# Side-chain replacements in a minibinder against a hydrogenase maturation protease

This site on a bacterial hydrogenase maturation protease mixes hydrophobic side chains with charged groups and exposed backbone. A binder has to cover the nonpolar surface while compensating any polar groups that it separates from water.

Target sequence: MIKRALKPSAARVLVIGFGNPGRRDDGLGPAAAERLRSRRLRGVSTDADYQLNIEDALAVSRHDVVVFVDAARNLRKPYAFTPVRAAAALPPMSHTLGPEAVLAVAAELYGRTPEAWLLAIRGHRWTLGEGLSDKAEKNLALALGFLGTFLKEVRP

The starting binder has 65 residues and meets the target through an N-terminal loop and two helices: GYNRYNPTPEMDRELLADMLDVFGALEAAIKRMSGDPGSAFYKFLVSARDDQRLSIEALEAKIAQ

All structures and binding effects described here are computed, and none has been measured. Each variant is made from the baseline, the best design up to that point, and compared with it. Replacements always refer to binder residues.

## The N-terminal loop and helix 1

The Tyr2Phe/Tyr5Leu form of the binder is predicted to grip the target more tightly, and it becomes the baseline. Phe2 keeps the backbone hydrogen bonds to target Asp47 and Ala48. Leu5 gives up tyrosine's hydrogen bonds to the target backbone but occupies the same pocket, formed by target Pro21, Pro30, Ala48, Asp49 and Tyr50. The hydroxyl therefore appears dispensable there.

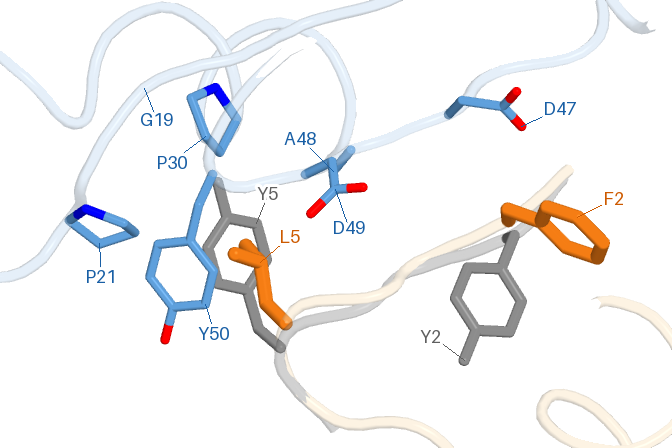
Tyr5Leu and Tyr2Phe, with old side chains in gray, new ones in orange, and target residues including Pro21, Pro30, Asp47 and Tyr50 in blue. These views use one predicted model apiece and draw its polar contacts as dashes; the text counts only contacts that most of the models share.

The Phe2Glu/Leu15Lys variant is expected to leave the binder less able to bind. Glu2 retains the backbone bonds and adds one to target Thr46, while Lys15 loses leucine's packing against target Glu55. The lost packing, or an added negative charge near target Asp47, may be responsible.

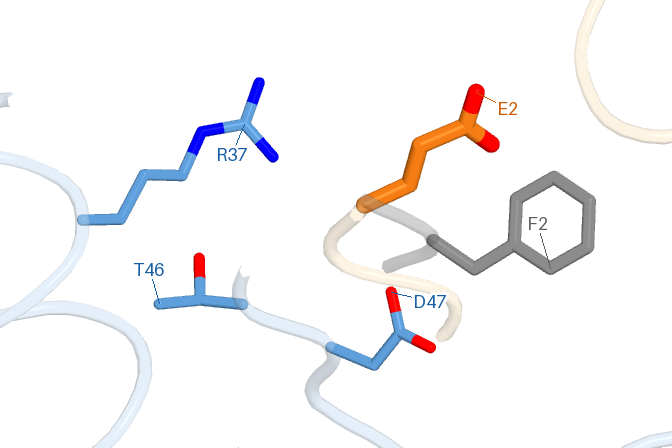
Phe2Glu beside target Arg37, Thr46 and Asp47.

For Leu5Phe/Met33Arg, the predicted binding verdict is favorable, and both replacements are carried forward. Phe5 touches the same pocket residues as leucine and may fill the space more completely. On helix 1, Arg33 forms a salt bridge with target Glu108, which methionine only grazes. Either change could supply the gain.

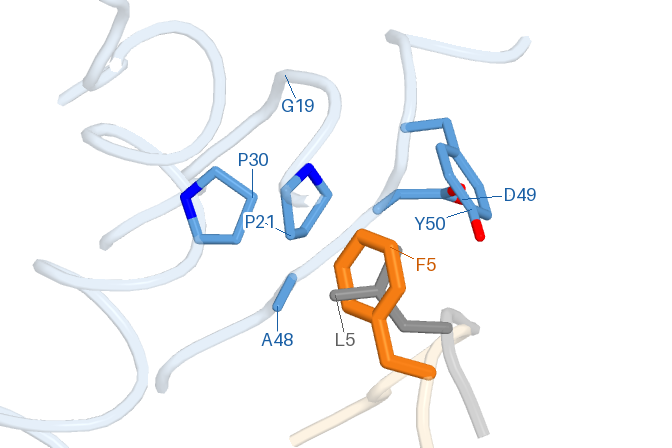
Leu5Phe among target Pro21, Pro30, Ala48, Asp49 and Tyr50.

Against the baseline, Asn3Met/Met19Tyr is predicted to lose on binding. Asn3 makes little contact, whereas Met3 reaches the pocket residues used by binder Phe5. It also bonds to the backbone of target Ala48 in place of binder Phe2 and Arg4, suggesting a costly shift of the loop. Tyr19, like methionine, rests against target Glu55.

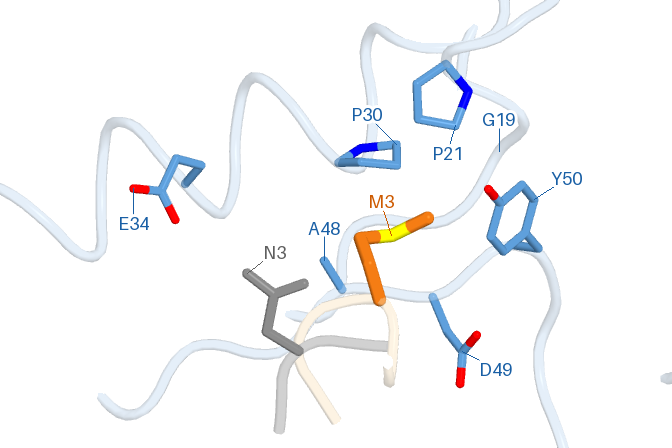
Asn3Met with target Pro21, Pro30, Glu34, Ala48 and Tyr50.

The computed verdict on Val22Asn/Ala25Val is strongly detrimental. In the baseline, Val22 lies against target Ile54 and Leu58, and Ala25 against target Leu109 and Tyr110. The variant cannot be placed reliably on the target, so its contacts are unknown. A polar amide on a hydrophobic patch and crowding at position 25 are both plausible causes.

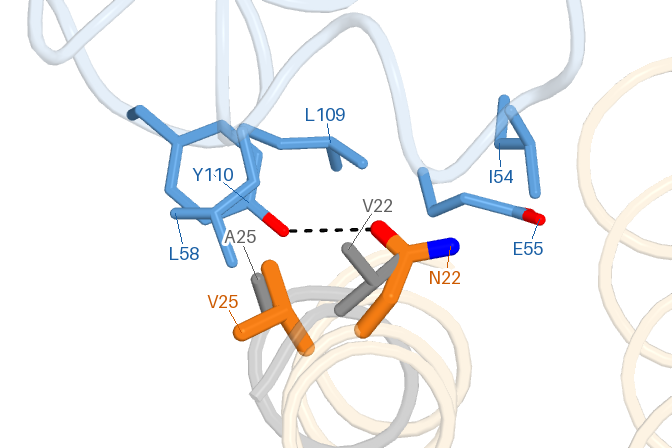
Val22Asn and Ala25Val with target Ile54, Leu58, Leu109 and Tyr110.

The Asp21Ala/Arg33Asn form is modelled as gripping less tightly. Ala21 loses a salt bridge to target Arg62 and a hydrogen bond to target Tyr110, while Asn33 offers target Glu108 a hydrogen bond instead of a salt bridge. Reduced charge pairing along helix 1 probably explains the decline.

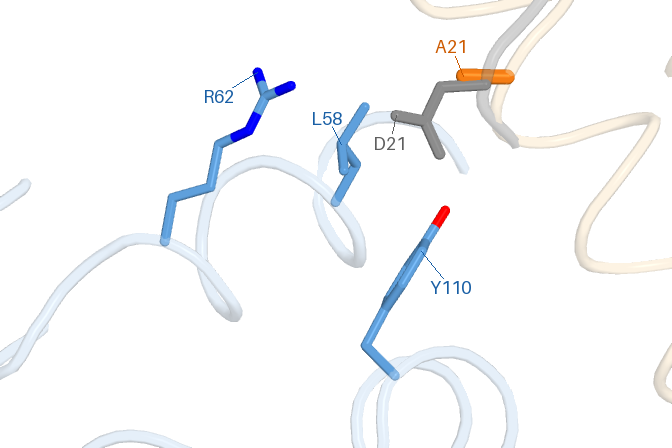
Asp21Ala facing target Leu58, Arg62 and Tyr110.

## Helix 2 and the charged contacts

The Phe2Arg/Phe44Tyr variant is expected to leave the binder about as able to bind, so the baseline stands. Arg2 adds a salt bridge to target Asp56 and a backbone bond to target Thr46. On helix 2, Tyr44 keeps contact with target Leu90, Met93 and Val105 but loses Ile54 and Leu97. The effects may cancel, or each may be small.

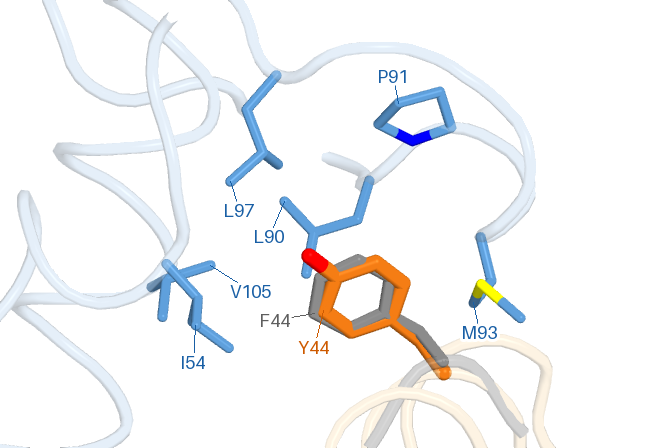
Phe44Tyr near target Ile54, Leu90, Met93, Leu97 and Val105.

For Met19Lys/Phe44Val, the predicted verdict is neutral, and neither replacement is kept. Lys19 adds a salt bridge to target Glu55, while the one between binder Arg4 and target Asp49 disappears. The smaller Val44 retains only target Leu90. The contacts do not readily explain why so much packing can be spared.

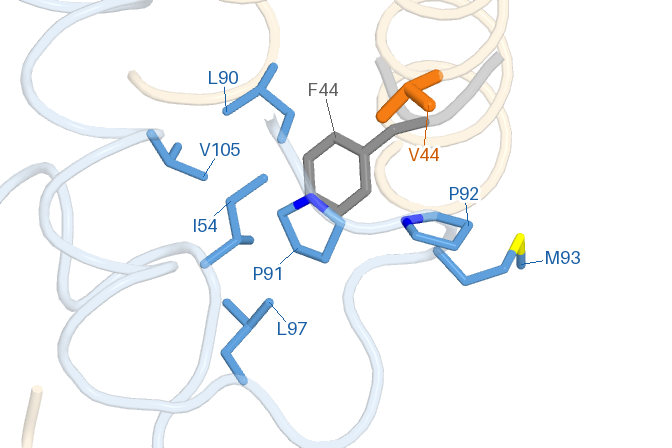
Phe44Val near target Ile54, Leu90, Met93 and Val105.

Phe41Trp/Phe44Ile is predicted to tie with the baseline and is set aside. Trp41 touches target Leu90 and Glu108 as phenylalanine does, while Ile44 keeps only target Leu90 and Met93. This face of helix 2 seems to accept nonpolar side chains of several shapes.

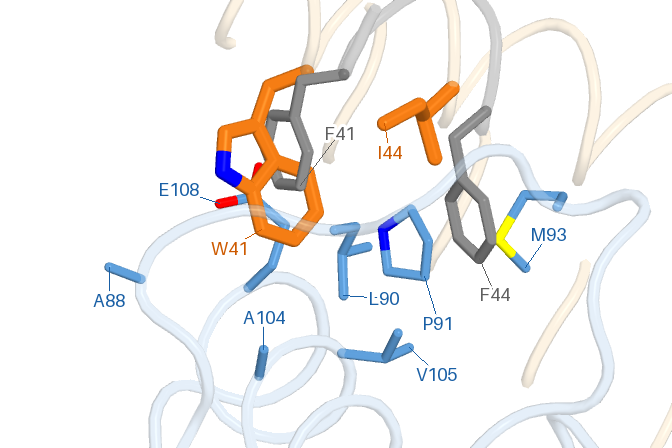
Phe44Ile and Phe41Trp with target Leu90, Met93, Val105 and Glu108.

The computed effect of Arg4Asn/Arg32Tyr is detrimental. Asn4 preserves the loop's backbone bond to target Ala48 but trades the salt bridge with target Asp49 for a hydrogen bond. Tyr32 finds no stable partner, whereas arginine engages both the backbone and carboxylate of target Glu108. These acidic sites appear to prefer positive partners, although the two losses cannot be separated.

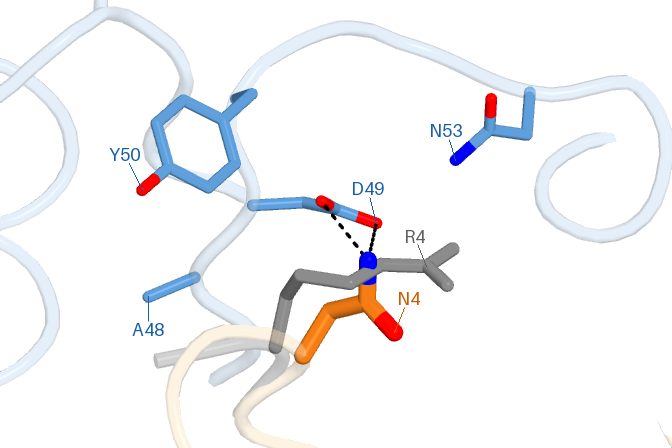
Arg4Asn beside target Ala48, Asp49, Tyr50 and Asn53.

The Phe2Tyr/Phe41Asp form is predicted to grip more tightly and becomes the baseline. Tyr2 restores the starting residue with the same backbone bonds. Asp41 loses contact with target Glu108 but stays against target Leu90 and gains a hydrogen bond to its backbone. Nearby, binder Leu45 now meets target Leu90, and binder Phe44 exchanges target Leu97 for Pro91. The contact changes point toward helix 2, though neither replacement is tested alone.

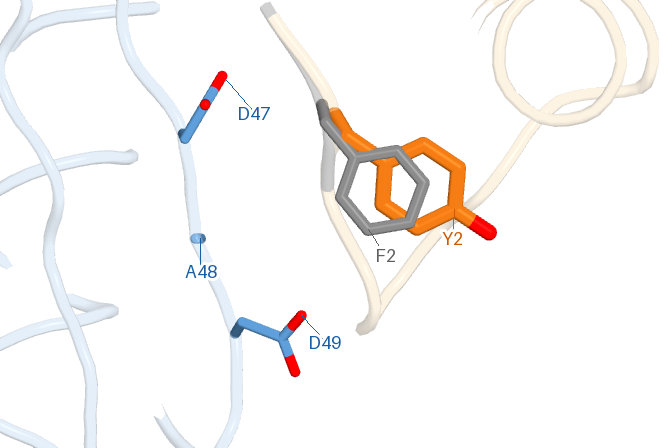
Phe2Tyr alongside target Asp47, Ala48 and Asp49.

## The helical faces and the loop pocket

The Leu26Lys/Arg33Ala variant is expected to leave the binder far less able to bind. The binder adopts a different pose, in which Lys26 pairs with target Glu100 instead of covering target Ile54 and Leu109. Ala33 loses the salt bridge to target Glu108. The cost of burying a charge on hydrophobic surface may drive the rearrangement.

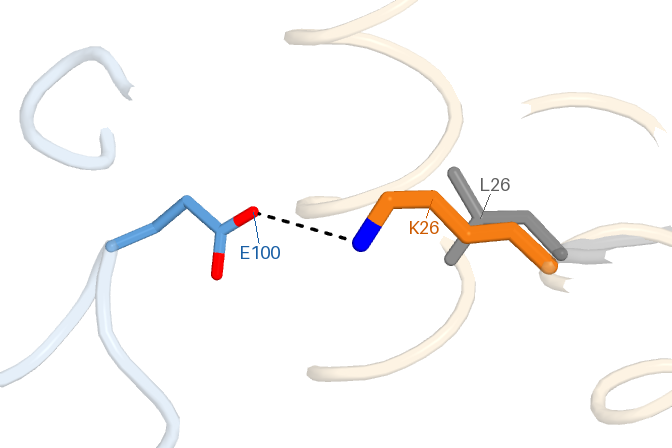
Leu26Lys with target Glu100, the old binder superimposed on the new pose.

Against the baseline, Phe5Ile/Val22Met loses on predicted binding. Ile5 contacts the same pocket residues as phenylalanine. Met22 extends beyond target Ile54 and Leu58 to Glu55, Ala57, Leu109 and Tyr110, and binder Asp21 loses its hydrogen bond to that tyrosine. Methionine may crowd helix 1, or isoleucine may fill the pocket less well.

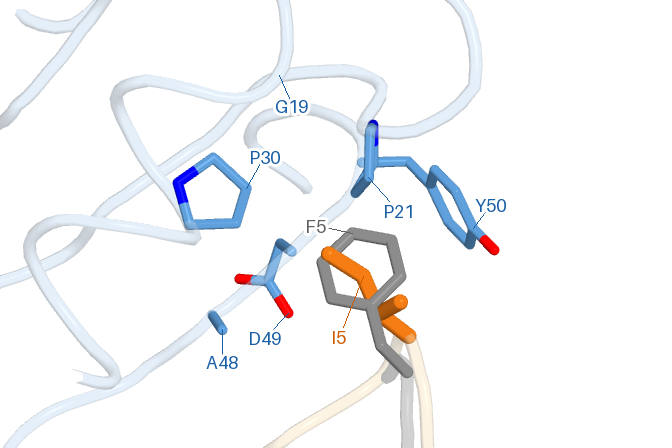
Phe5Ile among target Pro21, Pro30, Ala48, Asp49 and Tyr50.

Phe44Tyr/Gln52Leu is computed to be inconsequential and is not retained. Tyr44 preserves the ring's contacts with target Leu90, Pro91 and Val105. Further along helix 2, Leu52 exchanges a hydrogen bond to target Glu55 for packing against target Ile54, apparently an even trade.

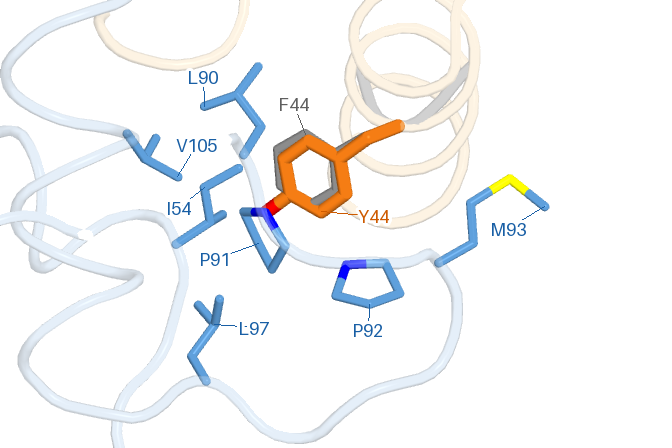
Phe44Tyr with target Leu90, Pro91, Met93 and Val105.

The Asp18Leu/Lys43Leu form is predicted to hold the target less tightly. On helix 1, Leu18 still touches target Leu58 but cannot replace aspartate's salt bridge with target Arg62. Position 43 contacts target Met93 with either side chain, so the missing charge pair is the likelier cause.

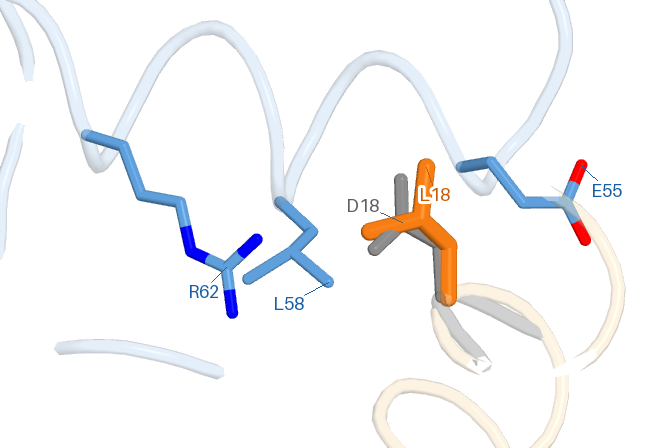
Asp18Leu facing target Glu55, Leu58 and Arg62.

The Phe5His/Gln52Phe variant is expected to leave the binder much less able to bind. His5 makes no lasting contact with the pocket, and binder Tyr2 and Arg4 lose their backbone bonds to the target strand. Phe52 lies against target Ile54 and Glu55 without glutamine's hydrogen bond. The more polar histidine ring may fail to anchor the loop.

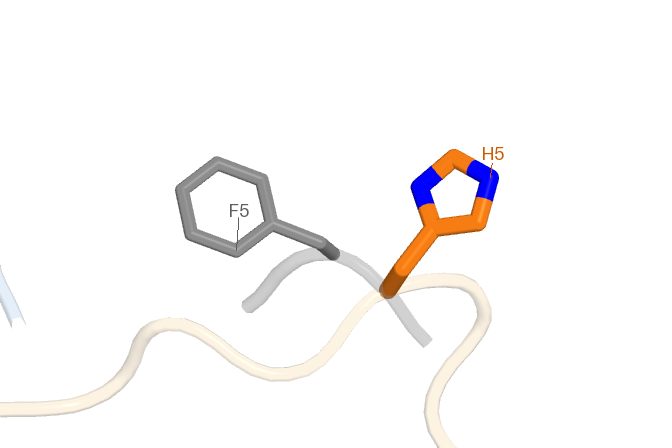
Phe5His, with the old binder superimposed on the new pose and no target residue near enough to draw.

For Asp21Glu/Asp41Ala, the modelled verdict is neutral, leaving the baseline unchanged. Glu21 maintains the salt bridge with target Arg62 but not the hydrogen bond to target Tyr110. Ala41 only brushes target Leu90 and loses the bond to its backbone, which suggests that this bond is not essential.

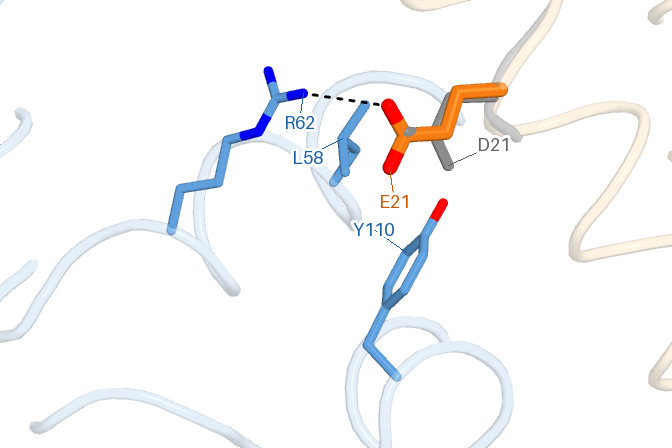
Asp21Glu facing target Leu58, Arg62 and Tyr110.

Asn3Glu/Phe44Asp is predicted to lose to the baseline. Glu3 gains hydrogen bonds to target Asp49 and Gln51, but binder Arg4 loses its backbone bond to target Ala48, and binder Asp18 its salt bridge. Asp44 makes only glancing contact with target residues 90 to 93. A carboxylate probably suits this nonpolar stretch poorly, although the loop change may also contribute.

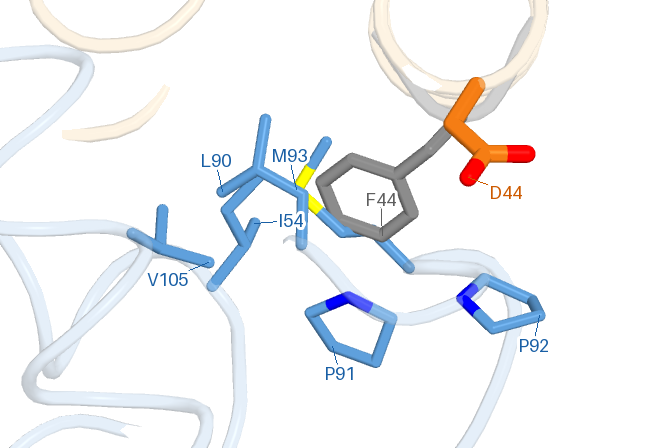
Phe44Asp near target Leu90, Pro91, Pro92, Met93 and Val105.

The computed effect of Leu45Ile/Ser47Ile is inconsequential, and the baseline stays. Ile45 keeps target Leu90 and adds contact with target Glu108, while Ile47 loses serine's contact with target Met93 and scarcely reaches target Ser94. These helix 2 changes seem to redistribute packing without improving it.

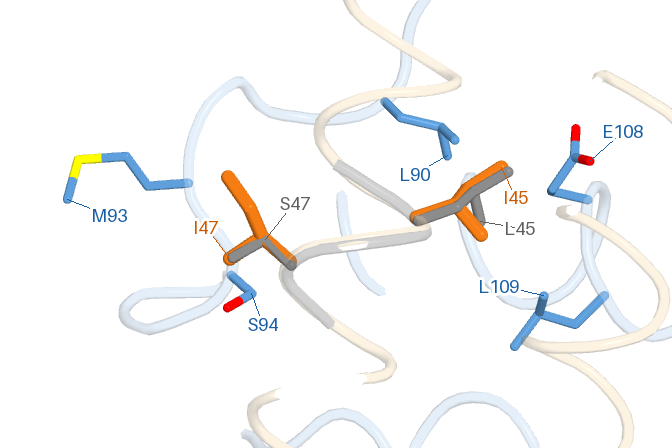
Leu45Ile and Ser47Ile with target Leu90, Met93, Ser94 and Glu108.

## The whole interface

The best design is the baseline established by Phe2Tyr/Phe41Asp. It differs from the start by Tyr5Phe/Met33Arg/Phe41Asp, has a confidently modelled interface, and is predicted to bind far better.

Final sequence: GYNRFNPTPEMDRELLADMLDVFGALEAAIKRRSGDPGSADYKFLVSARDDQRLSIEALEAKIAQ

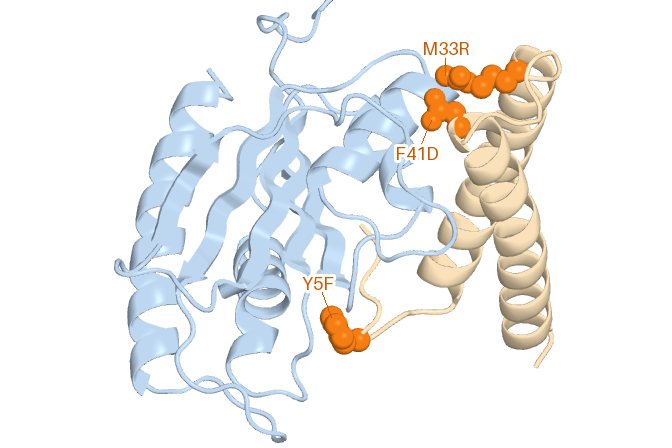
The final complex, with the target in pale blue, the binder in pale orange and side chains that differ from the start as orange spheres.

Because every variant pairs two replacements, preferences at single positions remain inferences. In the binder's loop, the predictions favor a nonpolar residue at position 5, with phenylalanine the best supported, in the pocket beside target Pro21 and Pro30. Positions 2 and 4 pair with the target strand through their backbones, and Arg4 also complements target Asp49.

On helix 1, they favor a compact hydrophobic center of Val22, Ala25 and Leu26, flanked by matched charges: acidic residues at 18 and 21 for target Arg62, and arginines at 32 and 33 for target Glu108. Helix 2 appears more permissive, accepting aspartate or alanine at 41 and aromatic or aliphatic side chains at 44.

The predictions argue against histidine at 5, polar or charged residues in the hydrophobic center, extra bulk at 22 or 25, and aspartate at 44. They also disfavor removing the flanking salt bridges or changing position 3 in ways that disturb the loop's backbone pairing.